The starting design was an antibody Fv set against 3-hydroxyacyl-ACP dehydratase from Gammaproteobacteria, with its heavy chain supplying most of the interface.

Target sequence: MMKRKPTILAQEVNENRAVLTLHVEADIADFQGHFTDYPLLPGVTQIEWAVHFARACLSLTGDFAGMDALKFQQPILPDSQVTLTLTWSPEKDSLHFCYTSQVDTPEGDDESAQMHTHASGRIKLVVAQ

Starting Fv: VH: QVQLQQSGAELVRPGTSVKISCKASGYSLTRLILGWVKQRPGHGLEWIGDIIARFGIINYNEKFKGKATLTADTSSSTAYMQLSSLTSEDSAVYFCATLDLPESYWGQGTTLTVSS VL: DIQMTQSSSSFSVSLGDRTTITCKASEDIQNNVAWFQQKPGNAPRLLISGNGRLQTGVPSRFSGSGSGKDYTLSITSLQTEDVATYYCQQYENFPYTFGGGTKLEIK

A model of the two together, with the target as the first chain:
């Protein structure tokens, strides 16, 4: 069985918000051929994971009906740790996702540690009538 | 490396349709989000829409609804944009480009000339 | 739609000079701005995203700055290969709109 999902290291879930700490293992199949010599997690995989975890963590039942404001800024690399933040806006039928990671600072200086934004966007999830 | 190869220049008459192709190589189309951009002299760049072949999701700029139709054929790794009811306003260079990669990959452009 | 305005359509500059190109958004775009370089006959080339993240292979003499509605592309020590048209683009909200472009010319 090929691995296609990250490992959840931690999660905090509220009614309309989930924050997931993910370990993106190097043996995730989606890295194969993307790219030879410089593996990167595909953008469509990042979207697929966002919808998957939103449905699981926020109990969303709507169908994927559209998206906008897609931003792919920093690549997600093999064996990385990233935070996936999911925010549901029920009045807009809109899921916001954002993948971030913290830049490691040498020797424990955490103040103003730089957050890399890897990707973000808004996904429309609509319950069929 | 992703390479996007577009179909060649087109010279067509008003009122017809044209279909421009964008072939992805070195990479599966189902792993891409592809945008389409219009460039007309004196009018800069306009985002027409984008397609996510894996999910069957297409987003159109309202300005181009009814003018442009985006499709994808995953078996040939080729995206298409059809432009209908052509007028001289449709004469432009059209690009396909990746949206979902940290680096931007663009096709070479397809020049469309609509002439009576 | 969010409008992007580049107030100067062209600049004439000397080699080795510093130059700046400005772009104003009609709404706060929260640093979701990209800068493209385009030379005649070529596709646009992404230089900078996120208002400051330099793309691979782009010389460090290019930089982006600004916030809110006002953004700037800076080129220090202008080179001959920098003669091109430069576009800003917002990607805060769909449709992703471009500025009208600013052409750099050599004096």
């Amino acid at each position: 069985m090929m691995k296609r999902k990250p490992t959840i290291l931690a999660q905090e879930v509220n009614e309309n918000r989930a924050v997931l700490t993910l370990h993106v293992e190097a043996d995730i199949a989606d890295f194969q051929g993307h790219f030879t010599d410089y593996p990167l997690l595909p953008g469509v995989t990042q979207i697929e994971w966002a919808v998957h975890f939103a449905r699981a963590c926020l109990s969303l039942t709507g169908d994927f009906a559209g998206m906008d404001a897609l931003k792919f800024q920093q690549p997600i690399l093999p064996d990385s740790q990233v935070t996936l933040t999911l925010t549901w806006s029920p009045e807009k039928d809109s899921l916001h996702f954002c993948y971030t990671s913290q830049v490691d600072t040498p020797e424990g200086d955490d103040e103003s540690a730089q957050m890399h934004t890897h990707a973000s966007g808004r996904i429309k999830l609509v319950v069929a009538q | 490396q992703v390479q996007l190869q577009q179909s060649g220049a087109e010279l067509v008459r008003p009122g017809t349709s044209v279909k421009i192709s964008c072939k992805a190589s070195g990479y599966s189309l189902t792993r891409l989000i592809l945008g389409w951009v219009k460039q007309r002299p004196g009018h800069g760049l306009e985002w027409i829409g984008d397609i996510i072949a894996r999910f069957g999701i297409i987003n159109y700029n309202e300005k181009f609804k009814g003018k442009a139709t985006l499709t994808a054929d995953t078996s040939s790794s080729t995206a298409y944009m059809q432009l209908s009811s052509l007028t001289s306003e449709d004469s432009a260079v059209y690009f396909c480009a990746t949206l979902d990669l940290p680096e931007s990959y663009w096709g070479q452009g397809t020049t469309l000339t609509v002439s009576s | 739609d969010i409008q992007m305005t580049q107030s100067s359509s062209s600049f004439s500059v000397s080699l080795g000079d510093r130059t700046t190109i400005t772009c104003k958004a009609s709404e706060d775009i929260q640093n979701n701005v990209a800068w493209f370089q385009q030379k005649p006959g070529n596709a646009p080339r992404l230089l900078i995203s996120g208002n400051g993240r330099l793309q691979t292979g782009v010389p460090s003499r290019f930089s982006g700055s600004g916030s809110g509605k006002d953004y700037t592309l800076s080129i220090t020590s202008l080179q001959t290969e920098d003669v091109a048209t430069y576009y800003c683009q917002q990607y805060e909200n769909f449709p992703y709109t471009f500025g009208g472009g600013t052409k750099l010319e050599i004096k």

Each chain is numbered sequentially, with H: and L: marking the heavy and light chains and target residues left unprefixed. All structures were modelled, and the effects on binding are estimates drawn from them that no experiment has tested.

CDR-H2 lay over a largely hydrophobic patch formed by helical V44 and I47 and strand residues F64 and M67, with H:R54 salt-bridged to E48. CDR-H1 met the loop from Q32 to F35, while CDR-H3 reached G43, F72 and P75. The light chain followed the stretch from L70 to Q74. This design served as the first reference against which variants were compared.

The first variant, H:L101H in CDR-H3, had a positive predicted effect. The leucine had only grazed H34, F35 and F72, whereas the histidine packed against P75 in a shifted pose. H:R31 traded its backbone hydrogen bonds for salt bridges to D30 and E48 and a hydrogen bond to T45, and H:Y27 lost its bond to H34. The benefit may have come as much from this reseating as from the ring meeting the proline. The variant became the reference.

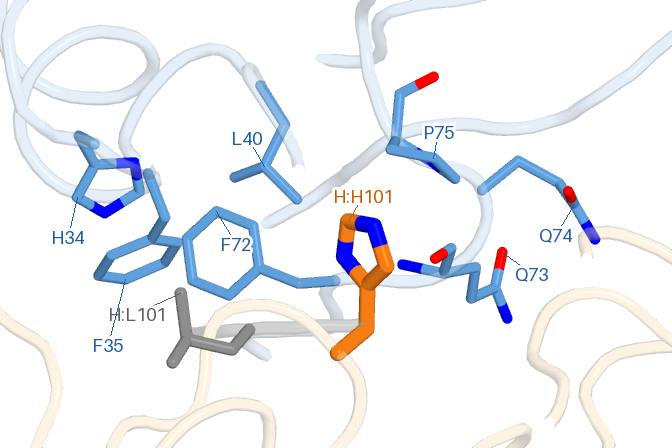
H:L101H near H34, F35, F72 and P75, with the old side chain in gray, the new one in orange and target residues in blue. Here and below, any dashes link polar atoms that lie close in one sampled model; the text goes by what most predictions agree on, which may be fewer bonds.

Combining H:I52Y in CDR-H2, H:D100H in CDR-H3 and L:G50S in CDR-L2 gave a strongly negative predicted effect. The variant could not be placed reliably on the target. In the reference, H:D100 had hydrogen-bonded to H34 and the G43 backbone, H:I52 had brushed V44, I47 and L70, and L:G50 had just reached Q74. Every replacement was larger, so crowding was plausible, but no single mutation could be blamed.

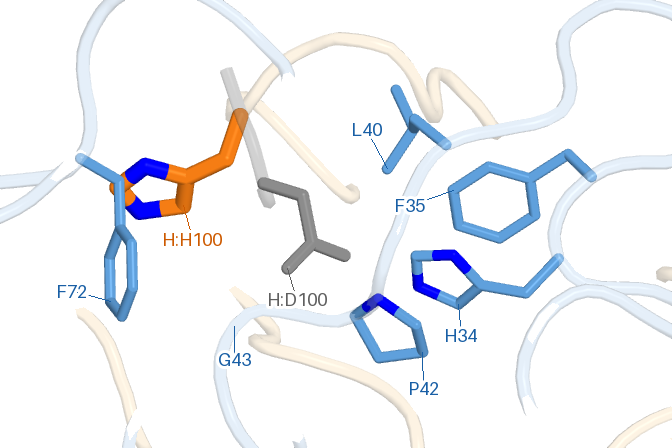
H:D100H laid onto the reference pose, near H34, F35, G43 and F72.

For H:T30D in CDR-H1, the predicted effect was neutral. Threonine and aspartate both made only glancing contact with V44, leaving the new charge without a partner. Neighbouring H:R31 came close to the similarly charged R4 at no evident cost, and the reference was unchanged.

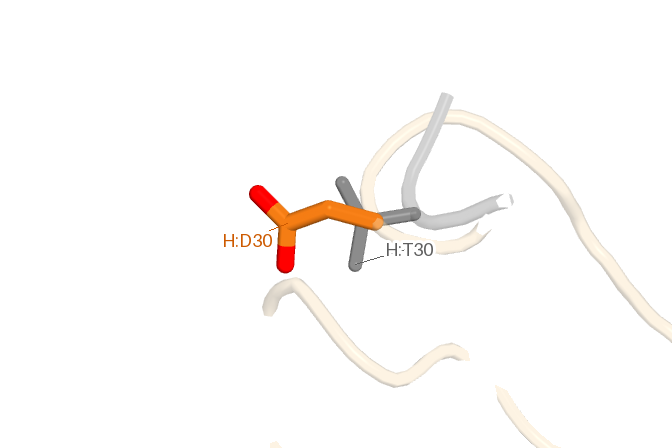
H:T30D, with no target residue near enough to be drawn.

The predicted effect of H:P102I in CDR-H3 was positive. In the reference the proline had no consistent contact, while the isoleucine packed against L40 and F72. H:D100 moved from H34 onto F72 and H:E103 settled against F35 and L40, although H:I33 left G43. A branched hydrophobic side chain probably suited this nonpolar surface, and removing the proline may also have let the loop adjust. The mutation was carried forward alongside H:L101H.

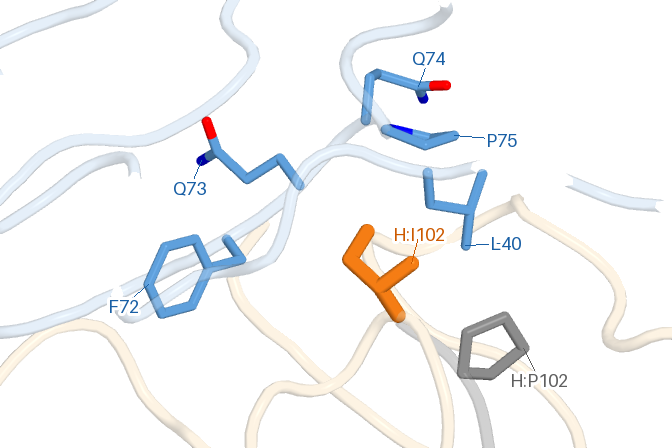
H:P102I beside L40, F72, Q73, Q74 and P75.

H:R31K in CDR-H1 came out neutral in the prediction and was not kept. In this reference the arginine only skimmed D30, P42 and V44, and the lysine was similarly loose against Q32 and V44. The swap preserved the charge and had little contact to disturb.

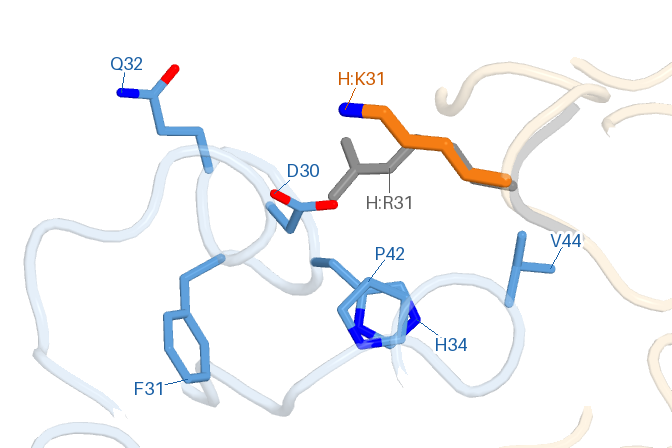
H:R31K near D30, Q32, P42 and V44.

With H:T30P, the predicted effect was negligible. Proline stayed as marginal to V44 as threonine had been, and H:I52 packed onto that valine without a discernible benefit. The loop apparently tolerated a constrained backbone here, but threonine was retained.

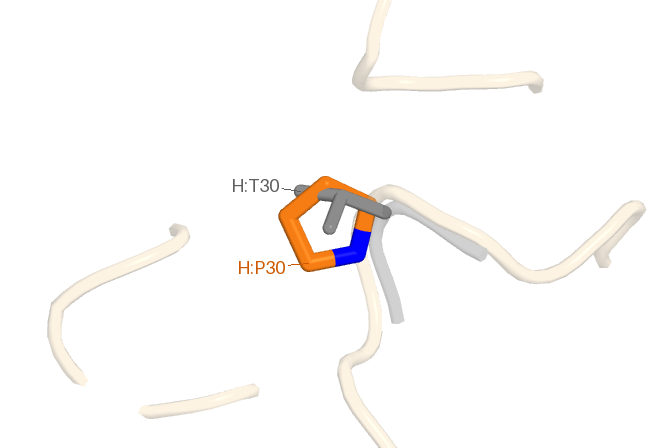
H:T30P, shown without target residues because none lay close enough.

H:D100G in CDR-H3 produced a negative predicted effect. The aspartate had packed against F72, which glycine hardly reached, and the pose shifted. H:I102 lost F72, and H:E103 lost F35 and L40. New hydrogen bonds from H:Y27 to the D30 backbone and from L:R53 to Y38 did not compensate, nor did H:H101 packing on P75. A side chain here probably helped hold the loop against the target, which flexible glycine would do poorly.

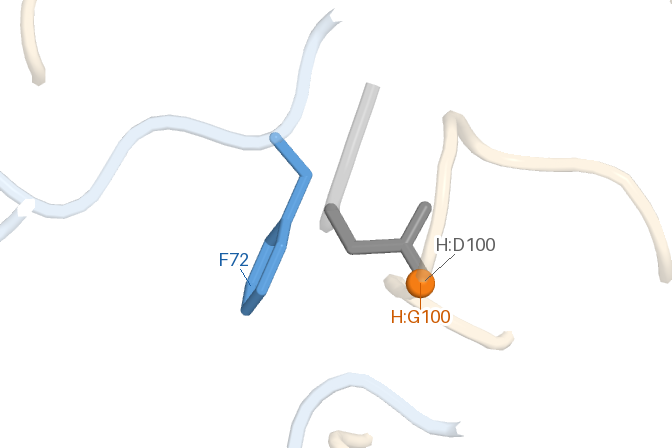
H:D100G next to F72.

In CDR-L3, the predicted effect of L:F94M was negative. The phenylalanine had lain along M67, D68, A69 and L70, while methionine kept only a faint contact with D68. L:N93 also lost a hydrogen bond to R122. A broad, flat ring seemed to cover this strand better than a flexible chain could.

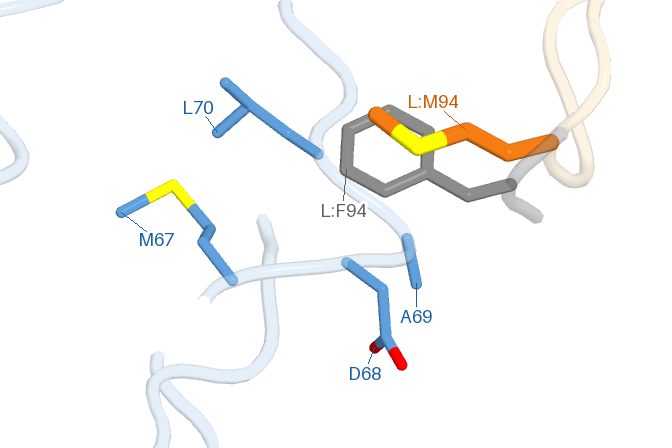
L:F94M along M67, D68, A69 and L70.

Back in CDR-H1, H:R31T had no appreciable predicted effect. Threonine lightly touched H34, P42 and V44, much as arginine had touched D30, P42 and V44. Together with the lysine result, this suggested that neither length nor positive charge was needed here in this reference. Arginine remained.

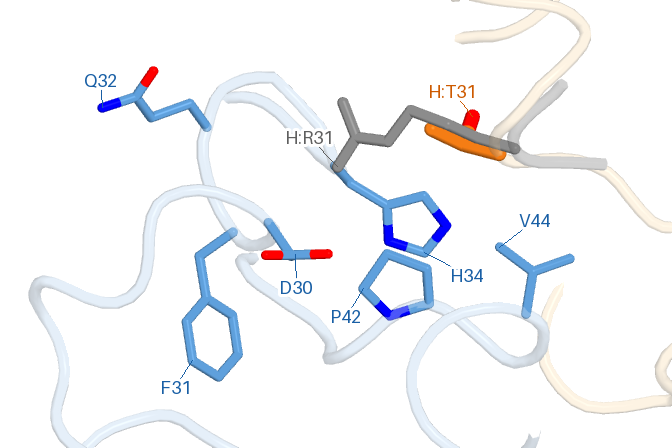
H:R31T near D30, H34, P42 and V44.

Adding a hydroxyl through H:F55Y in CDR-H2 had a negative predicted effect. Phenylalanine had packed against V44, I47, E48 and F64. Tyrosine hydrogen-bonded to E48 and still packed against it, but gave up the hydrophobic partners. Accommodating the hydroxyl probably drew the ring away from that patch, a loss that new packing of H:I52 on V44 and H:N59 on M67 did not repay.

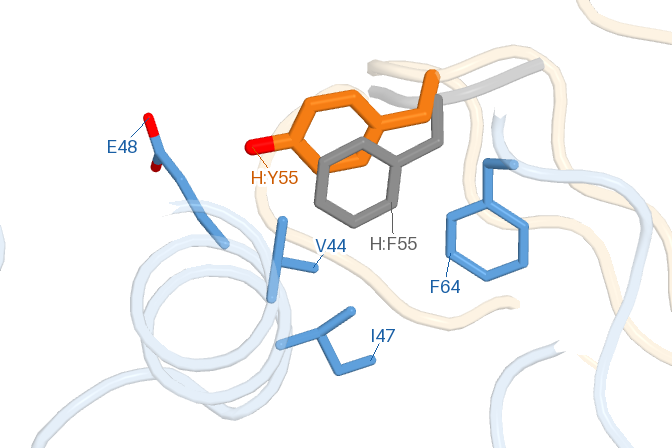
H:F55Y among V44, I47, E48 and F64.

Nearby, H:I57M was neutral in its predicted effect. Methionine kept the isoleucine's contact with F64 and extended to M67, while L:F94 lost A69 and L:N93 lost its bond to R122. These changes may have cancelled. Either hydrophobic side chain seemed adequate, and the reference kept isoleucine.

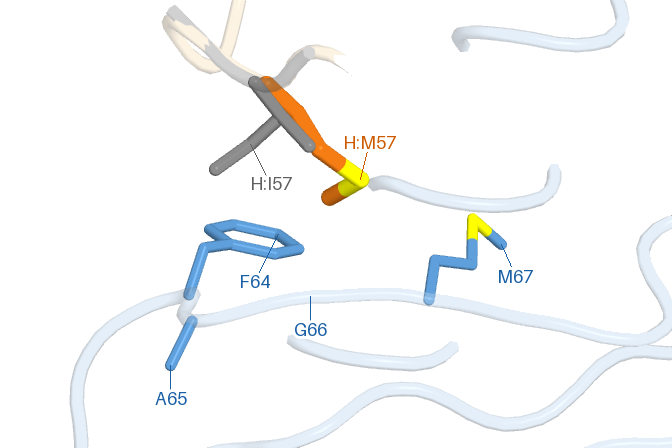
H:I57M beside F64, A65, G66 and M67.

The predicted effect of H:I52D in CDR-H2 was strongly negative. Isoleucine had sat loosely among V44, I47, M67 and L70, and aspartate packed against M67. Although H:I57 gained A65 and G66, both H:I33 and H:D100 lost F72, and H:F55 lost V44. The likely cause was a carboxylate shedding water in hydrophobic surroundings with no countercharge. Light contact had evidently not made this a permissive position.

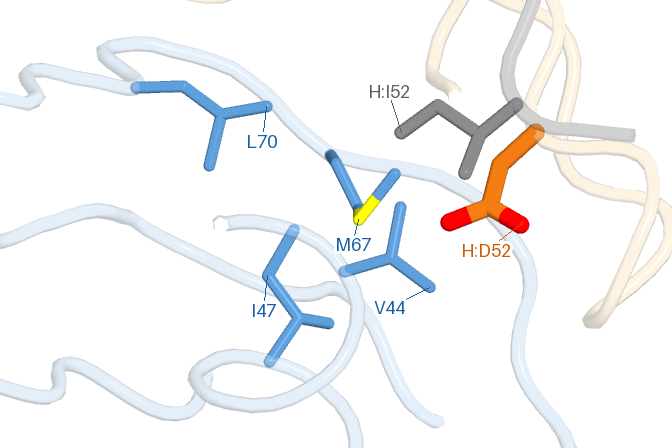
H:I52D among V44, I47, M67 and L70.

L:F94L in CDR-L3 yielded a negative predicted effect. Leucine packed against D68 but let go of M67, A69 and L70. The bond from L:N93 to R122 disappeared, and H:I52 picked up M67. With methionine also falling short, hydrophobicity alone appeared insufficient, and the size and shape of the ring probably mattered.

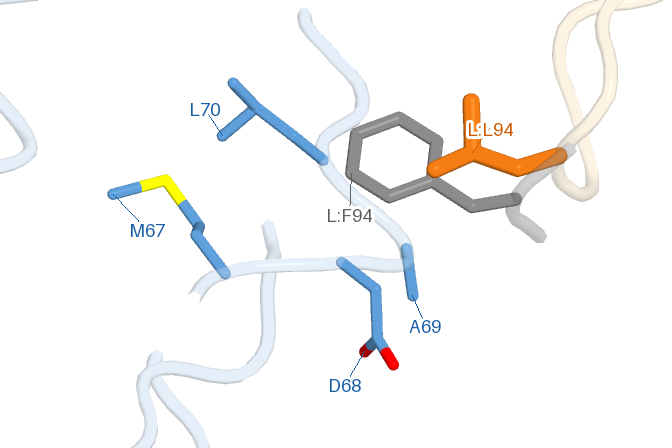
L:F94L against the strand from M67 to L70.

Together, H:R54L in CDR-H2, H:D100E in CDR-H3 and L:Y91F in CDR-L3 had a positive predicted effect. H:L54 gave up the arginine's salt bridge but packed against both V44 and E48. H:E100 hydrogen-bonded to the G43 backbone in place of the aspartate's packing on F72, and L:F91 rested on K71 as the tyrosine had. Elsewhere, H:Y27 engaged Q32 and the D30 backbone, and the H:Q1 backbone bonded to T36. H:F55 lost V44, L:N93 lost R122, and L:E92 lost a backbone hydrogen bond to K71. Leucine's nonpolar surface and glutamate's longer reach may have helped, but their contributions could not be separated. All three mutations were carried forward.

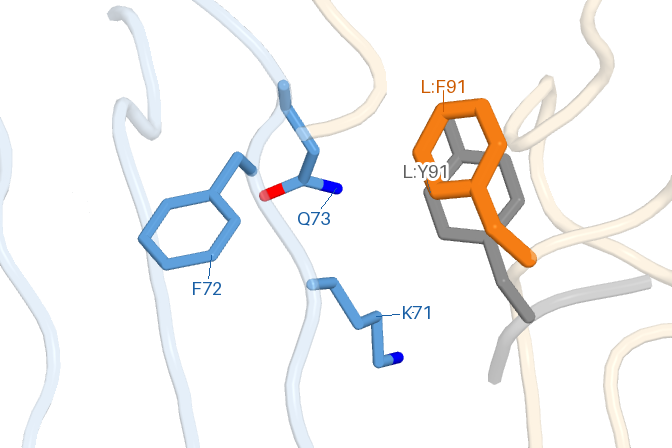
L:Y91F beside K71, F72 and Q73.

That variant was the best of the run, carrying H:R54L, H:D100E, H:L101H, H:P102I and L:Y91F. Its predicted binding was far better than that of the starting design, and its interface was modelled with confidence.

Final Fv: VH: QVQLQQSGAELVRPGTSVKISCKASGYSLTRLILGWVKQRPGHGLEWIGDIIALFGIINYNEKFKGKATLTADTSSSTAYMQLSSLTSEDSAVYFCATLEHIESYWGQGTTLTVSS VL: DIQMTQSSSSFSVSLGDRTTITCKASEDIQNNVAWFQQKPGNAPRLLISGNGRLQTGVPSRFSGSGSGKDYTLSITSLQTEDVATYYCQQFENFPYTFGGGTKLEIK

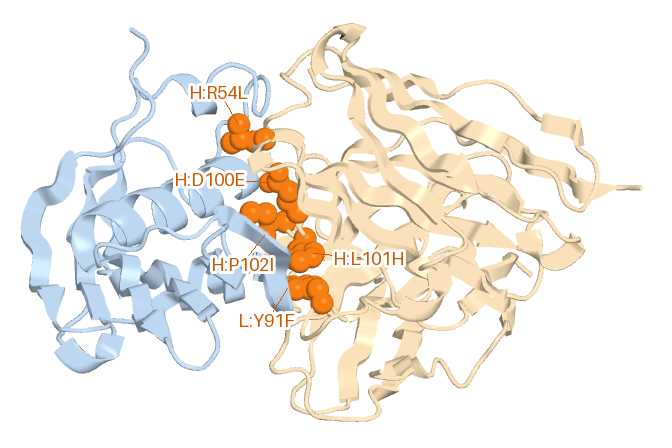
The final complex, with the target in pale blue, the binder in pale orange and side chains that differ from the start as orange spheres.

Overall, the predictions favored nonpolar coverage of the patch around V44, I47 and F64, with phenylalanine at H:55, isoleucine at H:52 and isoleucine or methionine at H:57. Along the strand from M67 to L70, they favored phenylalanine at L:94. In CDR-H3 they preferred histidine at H:101 and isoleucine at H:102, which together ended up covering K71 to P75, and an acidic side chain at H:100. Glutamate there, leucine at H:54 and phenylalanine at L:91 were supported only as a set. H:30 and H:31 tolerated the substitutions tried, even though H:R31 formed salt bridges in the final model. The changes to avoid, on these predictions, were a negative charge at H:52, a hydroxyl on the H:55 ring, glycine at H:100, an aliphatic replacement at L:94, and the combined enlargement of H:52, H:100 and L:50.